Biochemist: The target is a nitrite reductase/ring-hydroxylating ferredoxin subunit from Thermonema.

Target sequence: MDSKLQWIALPIEKSQLNEQLPPGKLCRIRINNFFLCLAHTTQGNVYAIEDSCPHRGAPLHQGRLNDYEEIICPLHDYRFDLRTGRAAQHYFGCSDALVFPLRWQAGQLYVGLPEKLLDK

Starting minibinder: MFKLYRYIYVDVREFPIGKGPHLYFVIRASKDRDDIEEKDFDLIIEKLKELVGRPVSIMETPSGTIVIQVEIKNKSQAEELLKIVKEVLQ

Predicted starting complex, target first:
Amino acid sequence: MDSKLQWIALPIEKSQLNEQLPPGKLCRIRINNFFLCLAHTTQGNVYAIEDSCPHRGAPLHQGRLNDYEEIICPLHDYRFDLRTGRAAQHYFGCSDALVFPLRWQAGQLYVGLPEKLLDK
Amino acid sequence: MFKLYRYIYVDVREFPIGKGPHLYFVIRASKDRDDIEEKDFDLIIEKLKELVGRPVSIMETPSGTIVIQVEIKNKSQAEELLKIVKEVLQ
Repeated sequence: MDSKLQWIALPIEKSQLNEQLPPGKLCRIRINNFFLCLAHTTQGNVYAIEDSCPHRGAPLHQGRLNDYEEIICPLHDYRFDLRTGRAAQHYFGCSDALVFPLRWQAGQLYVGLPEKLLDK
Repeated sequence: MFKLYRYIYVDVREFPIGKGPHLYFVIRASKDRDDIEEKDFDLIIEKLKELVGRPVSIMETPSGTIVIQVEIKNKSQAEELLKIVKEVLQ
């Protein structure tokens, strides 16, 4: 099966980003049966990461952001780089997290998700 | 564009870029209202996905606003989807 990105419009407009998702905040976006965490850092960057923490599936959107562009899992404070998904250190039984590309197009935010993650 | 219920709004949004517009059917709701249960959103999402055959997204903002969105082909499809949303929400 070819792994191919499908670009999906998220319900976020660039002109309304700070109102919809203030800096320093996280939200969950469900796309069919897939759960995505969207992070708006205090540096002004927006990132997309899987919402299920690689350790034990804790919802990352219920966690926190730090000043180093990392998301902090609410269960055991495991940290993941929002740009790459890389775990901040070698955590026992924990992989890196899946991250997904974002694009702004005509003021609308899009996420690229592999087709295999979407329920057809 | 349309207000279906006290705190539920439906809109059809058009984003003209490149080779023509992309149309989206959008539902906005407040999750903290007593007259909407979590399972009603699940049913709406299932019906929208079945009818359109495209991914349906749902976002809850930190303030508790729920936004449901799906790309549609044309405005007549929006009218069909609106009837379904009304039926589910009564």

Structural biologist: The structures and binding effects here are computed, so they are presumably reasonable guesses, not measurements.

Biochemist: The binder's helical Ile45 grazes target Arg30, and Glu60, on strand 4, grazes target Cys27 and Arg28. Which way does predicted binding move with isoleucine 45 to histidine and glutamate 60 to aspartate?

Structural biologist: Upward, making this the baseline. His45 rests against target Arg30 and Asn32, while Asp60 forms a salt bridge and a backbone hydrogen bond with target Arg28. Either could help.

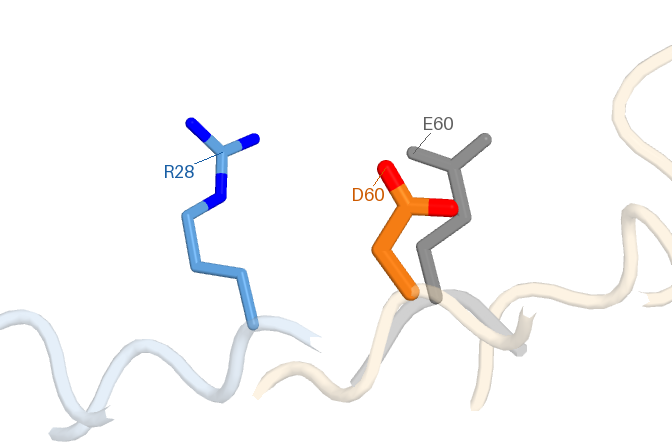
Glutamate 60 to aspartate beside Arg28, with the old side chain gray, the new orange and target residues blue. The close-ups each come from a single predicted structure, whose polar contacts are dashed; the description keeps to bonds found in a majority of the models.

Biochemist: The binder's Phe15, on strand 2, lies against target Gln108. Assume phenylalanine 15 to tyrosine. Is binding predicted to drop?

Structural biologist: No, it stays level, and the baseline stands. Tyrosine keeps that contact, and its hydroxyl apparently adds nothing.

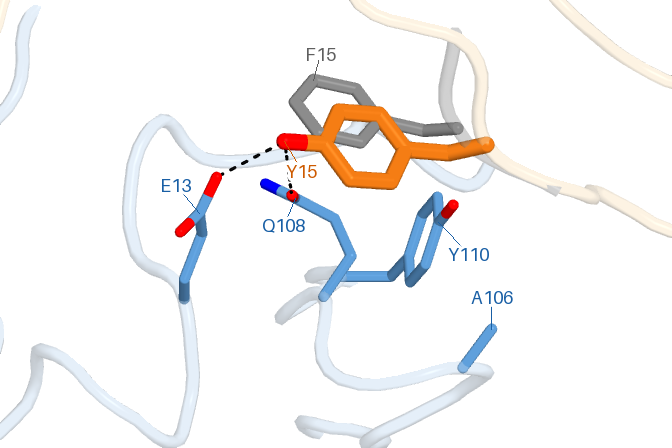
Phenylalanine 15 to tyrosine near target Gln108 and Tyr110.

Biochemist: The binder's helical Asp42 forms a salt bridge with target Arg30. Does predicted binding survive aspartate 42 to glutamine with phenylalanine 15 to leucine?

Structural biologist: Yes, intact, so the baseline stays. Gln42 hydrogen-bonds to Arg30 and Leu15 still meets target Gln108. Neither charge nor ring seems essential.

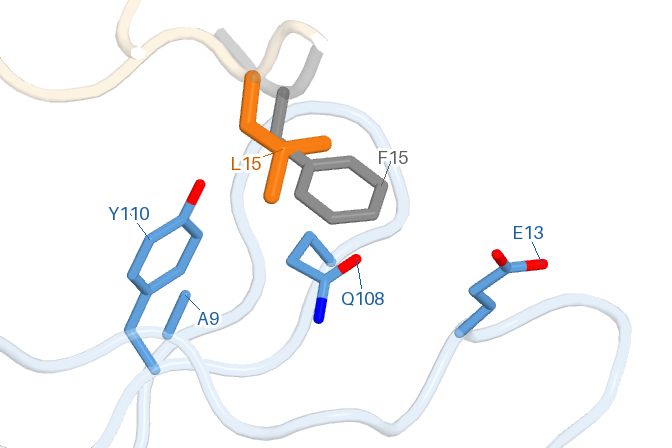
Phenylalanine 15 to leucine near target Glu13 and Gln108.

Biochemist: The binder's Ser57, on strand 4, brushes target Ala9, Pro11 and residues 29 to 31. Where does predicted binding go with serine 57 to aspartate, plus phenylalanine 15 to leucine?

Structural biologist: Nowhere; we keep the baseline. Leu15 behaves as before. Asp57 gains a salt bridge and backbone bond with target Arg30, but binder Val56 loses its bonds to target Asn32, perhaps cancelling the gain.

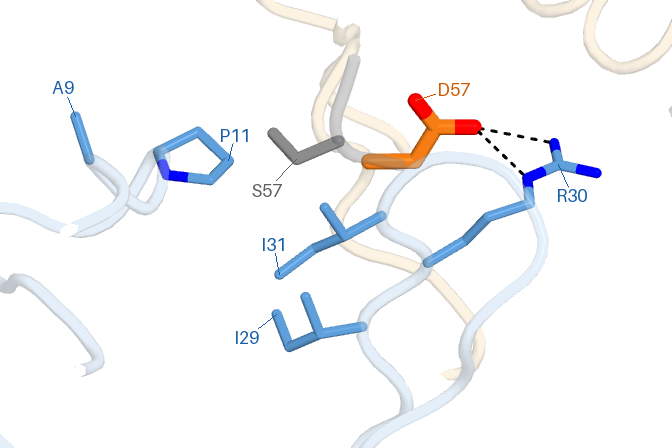
Serine 57 to aspartate near target Ile29, Arg30 and Ile31.

Biochemist: In the binder's helix, His45 contacts target Arg30 and Asn32, while Lys39 has no steady partner. Assume histidine 45 to valine and lysine 39 to glutamate. Is binding predicted to drop?

Structural biologist: Yes, so both are discarded. Glu39 finds no partner, and Val45 only skims Arg30. Valine may be too short, though the charge reversal could also matter.

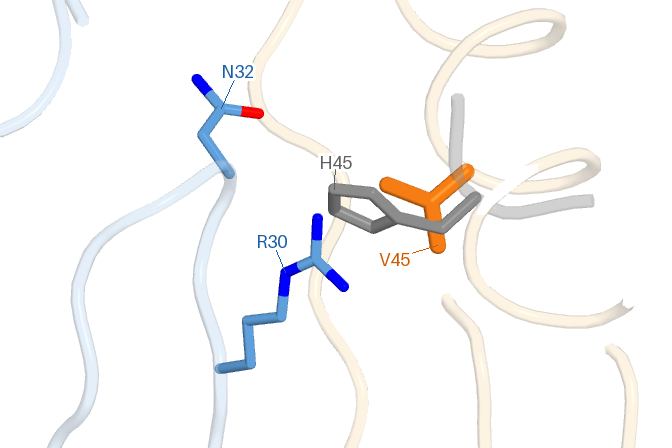
Histidine 45 to valine beside target Arg30 and Asn32.

Biochemist: The binder's loop residue Pro62 sits against target Leu21. Does predicted binding survive proline 62 to alanine?

Structural biologist: No, it weakens, and proline stays. Ala62 contacts target Pro22 and the Gln20 backbone, but binder Asp60 loses its backbone bond to target Arg28. Proline's rigidity probably holds the strand's end in place.

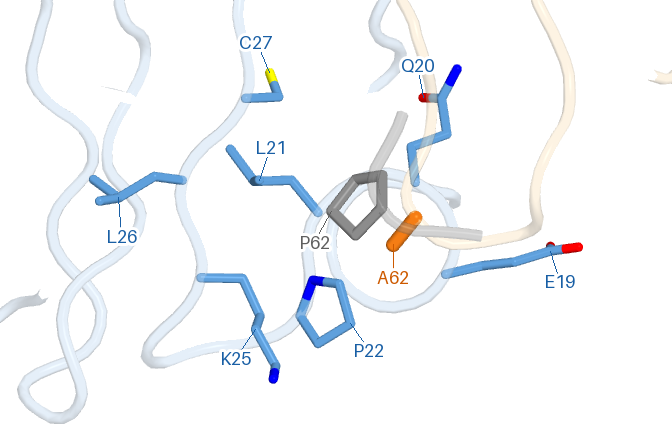
Proline 62 to alanine near target Gln20, Leu21 and Pro22.

Biochemist: The binder's Met59, on strand 4, nestles among target Pro11, Ile12, Cys27 and Ile29. Which way does predicted binding move with methionine 59 to glutamine?

Structural biologist: Downward, so methionine stays. The binder shifts, Gln59 meets target Ile31 and the Ala9 backbone instead, and binder Arg13 loses its salt bridge to target Glu13. A polar amide probably suits that greasy patch poorly.

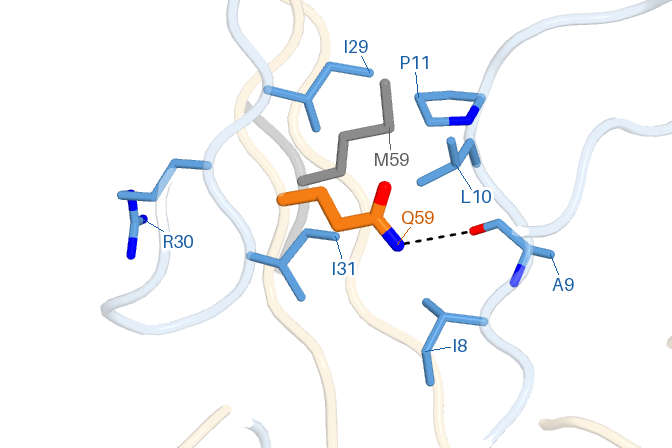
Methionine 59 to glutamine near target Ala9, Pro11 and Ile31, with the old binder laid onto the new pose.

Biochemist: The binder's Asp42 and Asp60 pair with target Arg30 and Arg28. Assume aspartate 42 to asparagine and aspartate 60 to asparagine. Is binding predicted to drop?

Structural biologist: No, it holds level, leaving the baseline unchanged. Both salt bridges go, but Asn60 keeps its backbone bond and binder Glu46 picks up Arg30, possibly compensating.

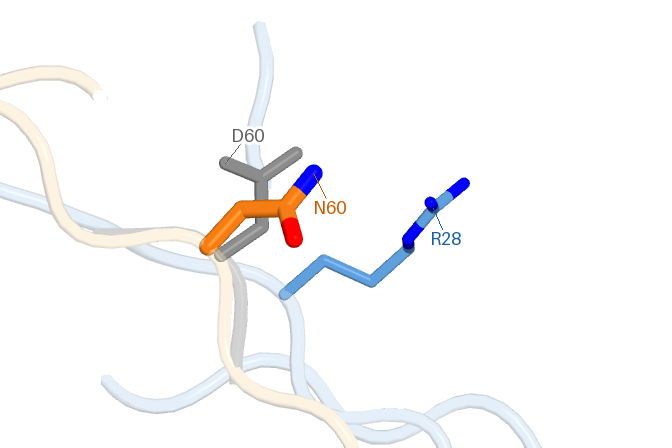
Aspartate 60 to asparagine beside target Arg28.

Biochemist: The binder's Val67, on strand 5, touches target Pro11, and Phe15 touches target Gln108. Does predicted binding survive valine 67 to phenylalanine with phenylalanine 15 to lysine?

Structural biologist: Yes, and it improves, giving a new baseline. Phe67 spans target Pro11 and Gln20, Lys15 hydrogen-bonds to Gln108, and binder Glu46 pairs with target Arg30. Wider coverage or the added polar contacts could be responsible.

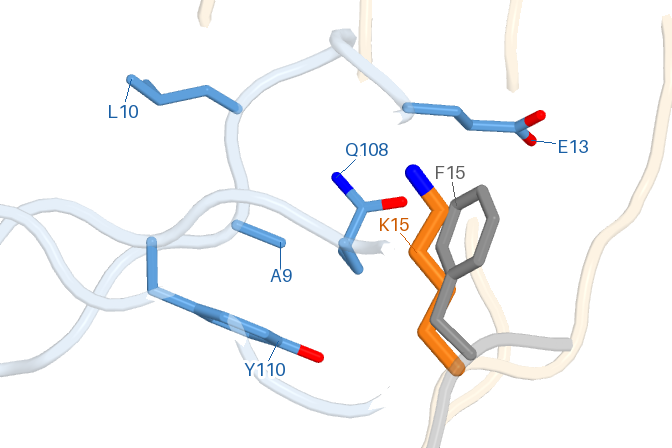
Phenylalanine 15 to lysine near target Glu13 and Gln108.

Biochemist: The binder's loop residue Arg54 grazes target Asn32, while Ile58 on strand 4 leans on target Arg30 and bonds to its backbone. Where does predicted binding go with arginine 54 to glutamate and isoleucine 58 to glutamine?

Structural biologist: Upward, and both join the baseline. Glu54 remains peripheral, Gln58 keeps only the backbone bond, and binder Ser57 now hydrogen-bonds to the target's Ala9 backbone. Removing positive charge may suit this arginine-bearing face.

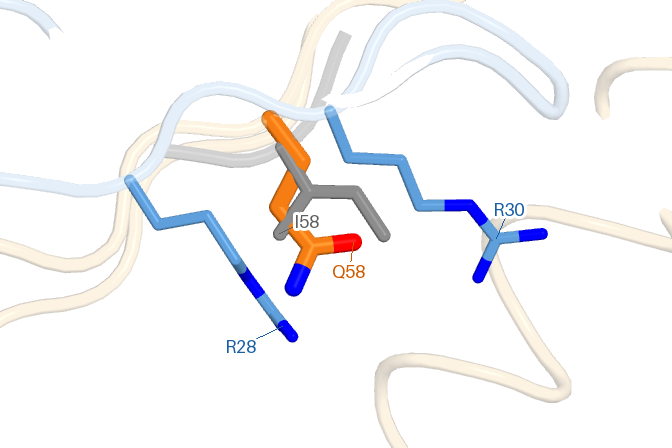
Isoleucine 58 to glutamine near target Arg28 and Arg30.

Biochemist: Besides that Ser57 bond, the binder has Pro16 on strand 2 touching target Ala106, its backbone bonded to target Tyr110. Assume proline 16 to phenylalanine and serine 57 to histidine. Is binding predicted to drop?

Structural biologist: Yes, sharply; neither is kept. Phe16 loses the Tyr110 bond and most contact with Ala106. His57 keeps its bond and presses against target Ile8, Ala9 and Ile31. Lost rigidity or crowding might explain it.

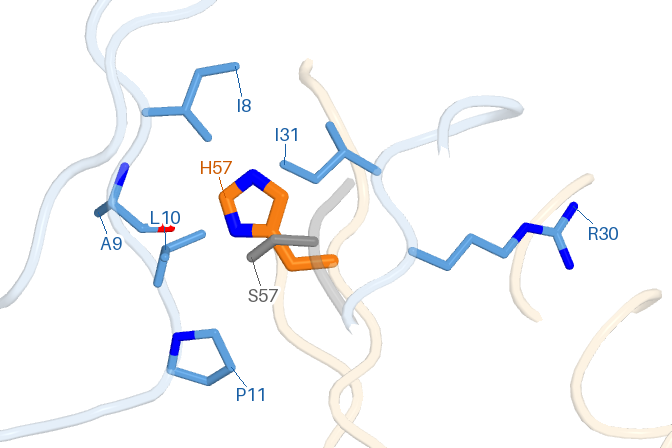
Serine 57 to histidine near target Ile8, Ala9 and Ile31.

Biochemist: The binder's Lys15 touches target Gln108, and Gln58 bonds to target Arg30. Does predicted binding survive lysine 15 to methionine with glutamine 58 to phenylalanine?

Structural biologist: No, it weakens, so the baseline stands. Both contacts persist, but binder His45, Ser57 and Asp60 lose hydrogen bonds to the target's backbone. Perhaps the bulky ring disturbs the strand's fit.

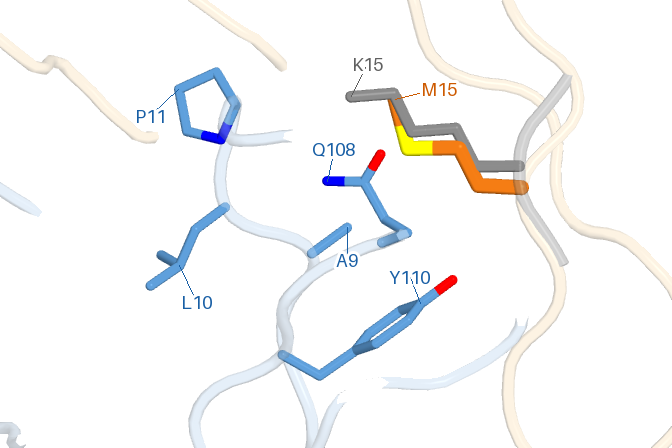
Lysine 15 to methionine near target Gln108 and Tyr110.

Biochemist: The binder's Gln69, on strand 5, touches target Pro11 and hydrogen-bonds to the Ala9 backbone. Which way does predicted binding move with glutamine 69 to leucine?

Structural biologist: Upward, and this becomes the baseline. Leu69 covers both residues, while binder Lys15 and Ile17 gain contact with target Ala106. Nonpolar packing here seems worth more than the hydrogen bond.

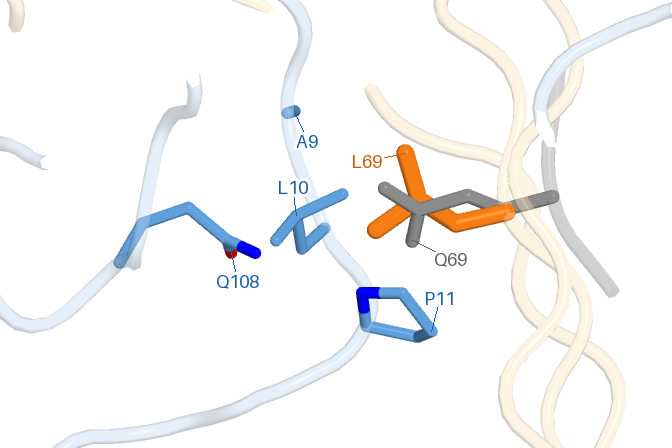
Glutamine 69 to leucine beside target Ala9 and Pro11.

Biochemist: The binder's loop residue Gly18 has no steady contact, while Ser57 meets target Leu10 and the Ala9 backbone. Assume glycine 18 to isoleucine and serine 57 to alanine. Is binding predicted to drop?

Structural biologist: Yes, steeply, so both are discarded. Ile18 reaches target Trp7, Ala57 keeps Leu10 but loses the hydrogen bond, and binder Lys15 and Ile17 leave target Ala106. This variant cannot separate the causes.

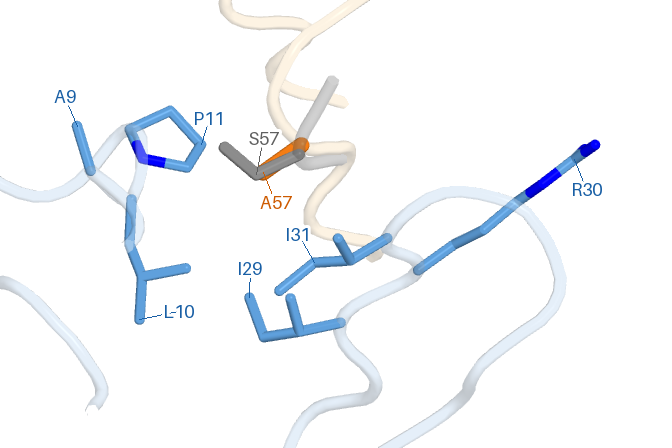
Serine 57 to alanine near target Ala9 and Leu10.

Biochemist: Does predicted binding survive serine 57 to alanine paired with aspartate 35 to glycine, at a binder loop position without steady target contact?

Structural biologist: Yes, intact; the baseline stays. Gly35 finds no partner, and Ala57 again keeps only target Leu10. The serine's bond looks dispensable, so the previous drop probably involves Ile18.

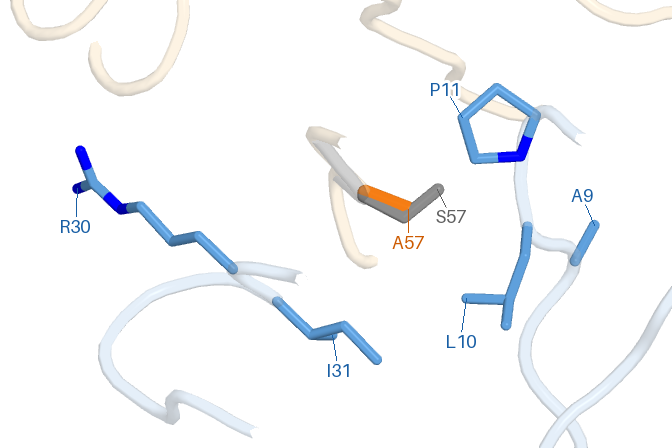
Serine 57 to alanine near target Ala9, Leu10 and Pro11.

Biochemist: The binder's loop residue Pro55 rests on target Ile8, and its own Arg28, on strand 3, has no steady target contact. Where does predicted binding go with proline 55 to serine and arginine 28 to valine?

Structural biologist: Downward; neither is kept. Ser55 retains Ile8 and hydrogen-bonds to target Asn32, Val28 has no partner, and binder Lys15 loses packing against target Ala106. These contacts offer no clear explanation.

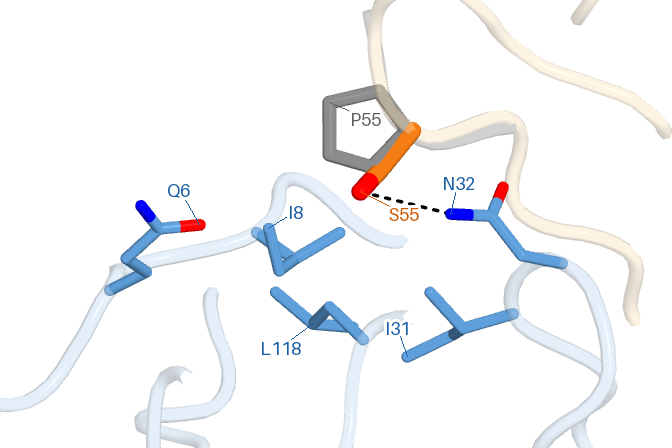
Proline 55 to serine near target Ile8 and Asn32.

Biochemist: The binder's Ile17, on strand 2, contacts target Gln105, Ala106 and Tyr110. Assume isoleucine 17 to aspartate, with glycine 18 to isoleucine next door. Is binding predicted to drop?

Structural biologist: No, it stays level, as does the baseline. Asp17 hydrogen-bonds to Gln105, binder Pro16 takes up Ala106, and Ile18 makes no steady contact. So Ile18's effect seems to depend on the accompanying replacement.

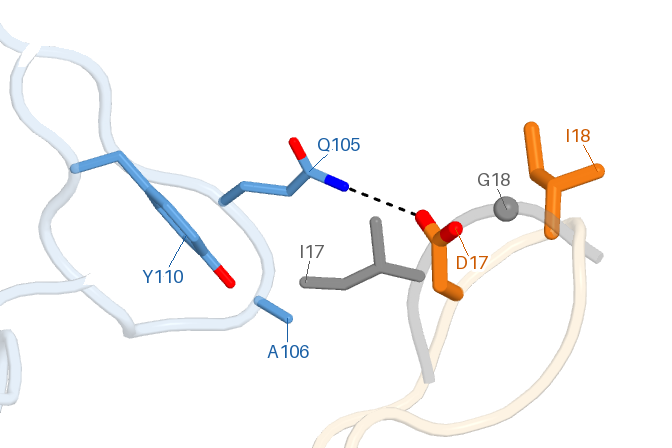
Isoleucine 17 to aspartate and glycine 18 to isoleucine near target Gln105, Ala106 and Tyr110.

Biochemist: The binder's His45 touches target Arg30 and Asn32, bonding to the latter's backbone, and Leu69 covers target Ala9 and Pro11. Does predicted binding survive histidine 45 to isoleucine with leucine 69 to glutamine?

Structural biologist: No, it weakens, and the baseline stands. Ile45 keeps the packing without the bond, Gln69 keeps only Pro11, and binder Lys15 and Ile17 leave target Ala106. That fits leucine's earlier benefit, though histidine's share is uncertain.

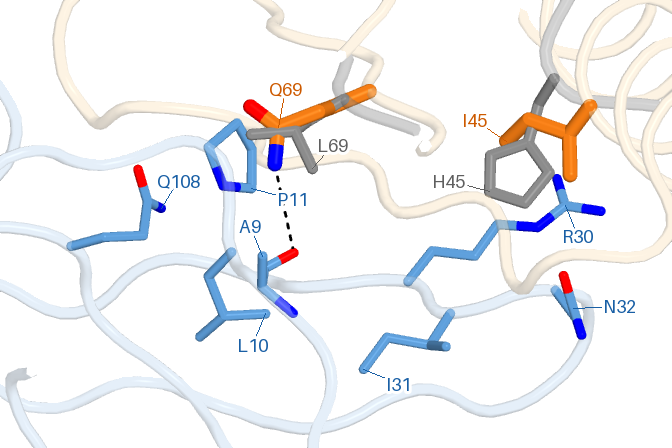
Leucine 69 to glutamine and histidine 45 to isoleucine near target Ala9, Pro11, Arg30 and Asn32.

Biochemist: The binder's loop residue Val56 bonds through its backbone to target Asn32, and Phe67 spans target Pro11 and Gln20. Which way does predicted binding move with valine 56 to leucine and phenylalanine 67 to tyrosine?

Structural biologist: Downward, so neither is kept. Both hold their contacts, while binder His45 loses packing against Asn32. Leucine may nudge that region, but the cause is unclear.

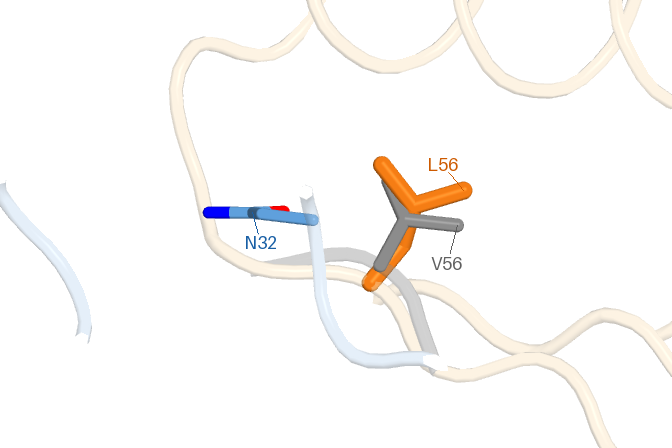
Valine 56 to leucine beside target Asn32.

Biochemist: Which design comes out best?

Structural biologist: The baseline carrying Lys15, His45, Glu54, Gln58, Asp60, Phe67 and Leu69. It is predicted to bind far better than the start, with a confidently modelled interface.

Final sequence: MFKLYRYIYVDVREKPIGKGPHLYFVIRASKDRDDIEEKDFDLIHEKLKELVGEPVSQMDTPSGTIFILVEIKNKSQAEELLKIVKEVLQ

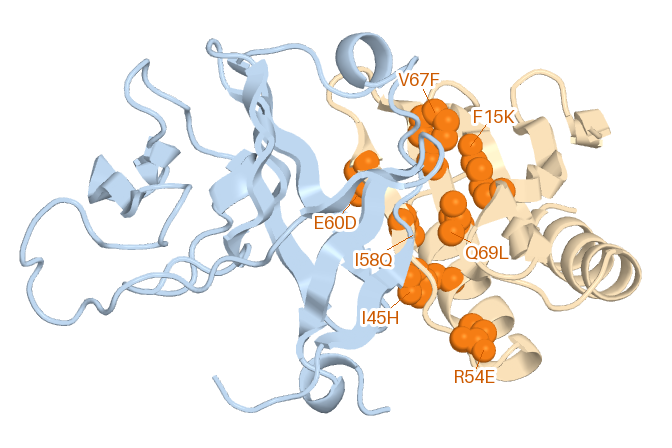
The final complex, with the target pale blue, the binder pale orange and side chains that differ from the start as orange spheres.

Biochemist: What does this target want from a binder?

Structural biologist: The predictions favor backbone pairing of binder residues 56, 58 and 60 with target Asn32, Arg30 and Arg28, with a rigid Pro62 just beyond. They also favor nonpolar side chains around target Pro11: Met59, Leu69 and, less certainly, Phe67. His45 appears useful beside target Asn32, though it never changes alone.

Acidic residues complement the target's arginines, but the charges at binder positions 42 and 60 look dispensable. Position 15 accepts varied side chains, and 57 tolerates serine, alanine or aspartate. The predictions argue against glutamine at 59 or 69 and alanine at 62. Rings at 57 or 58 and replacing Pro16 or Pro55 also warrant caution, although that evidence comes only from paired replacements.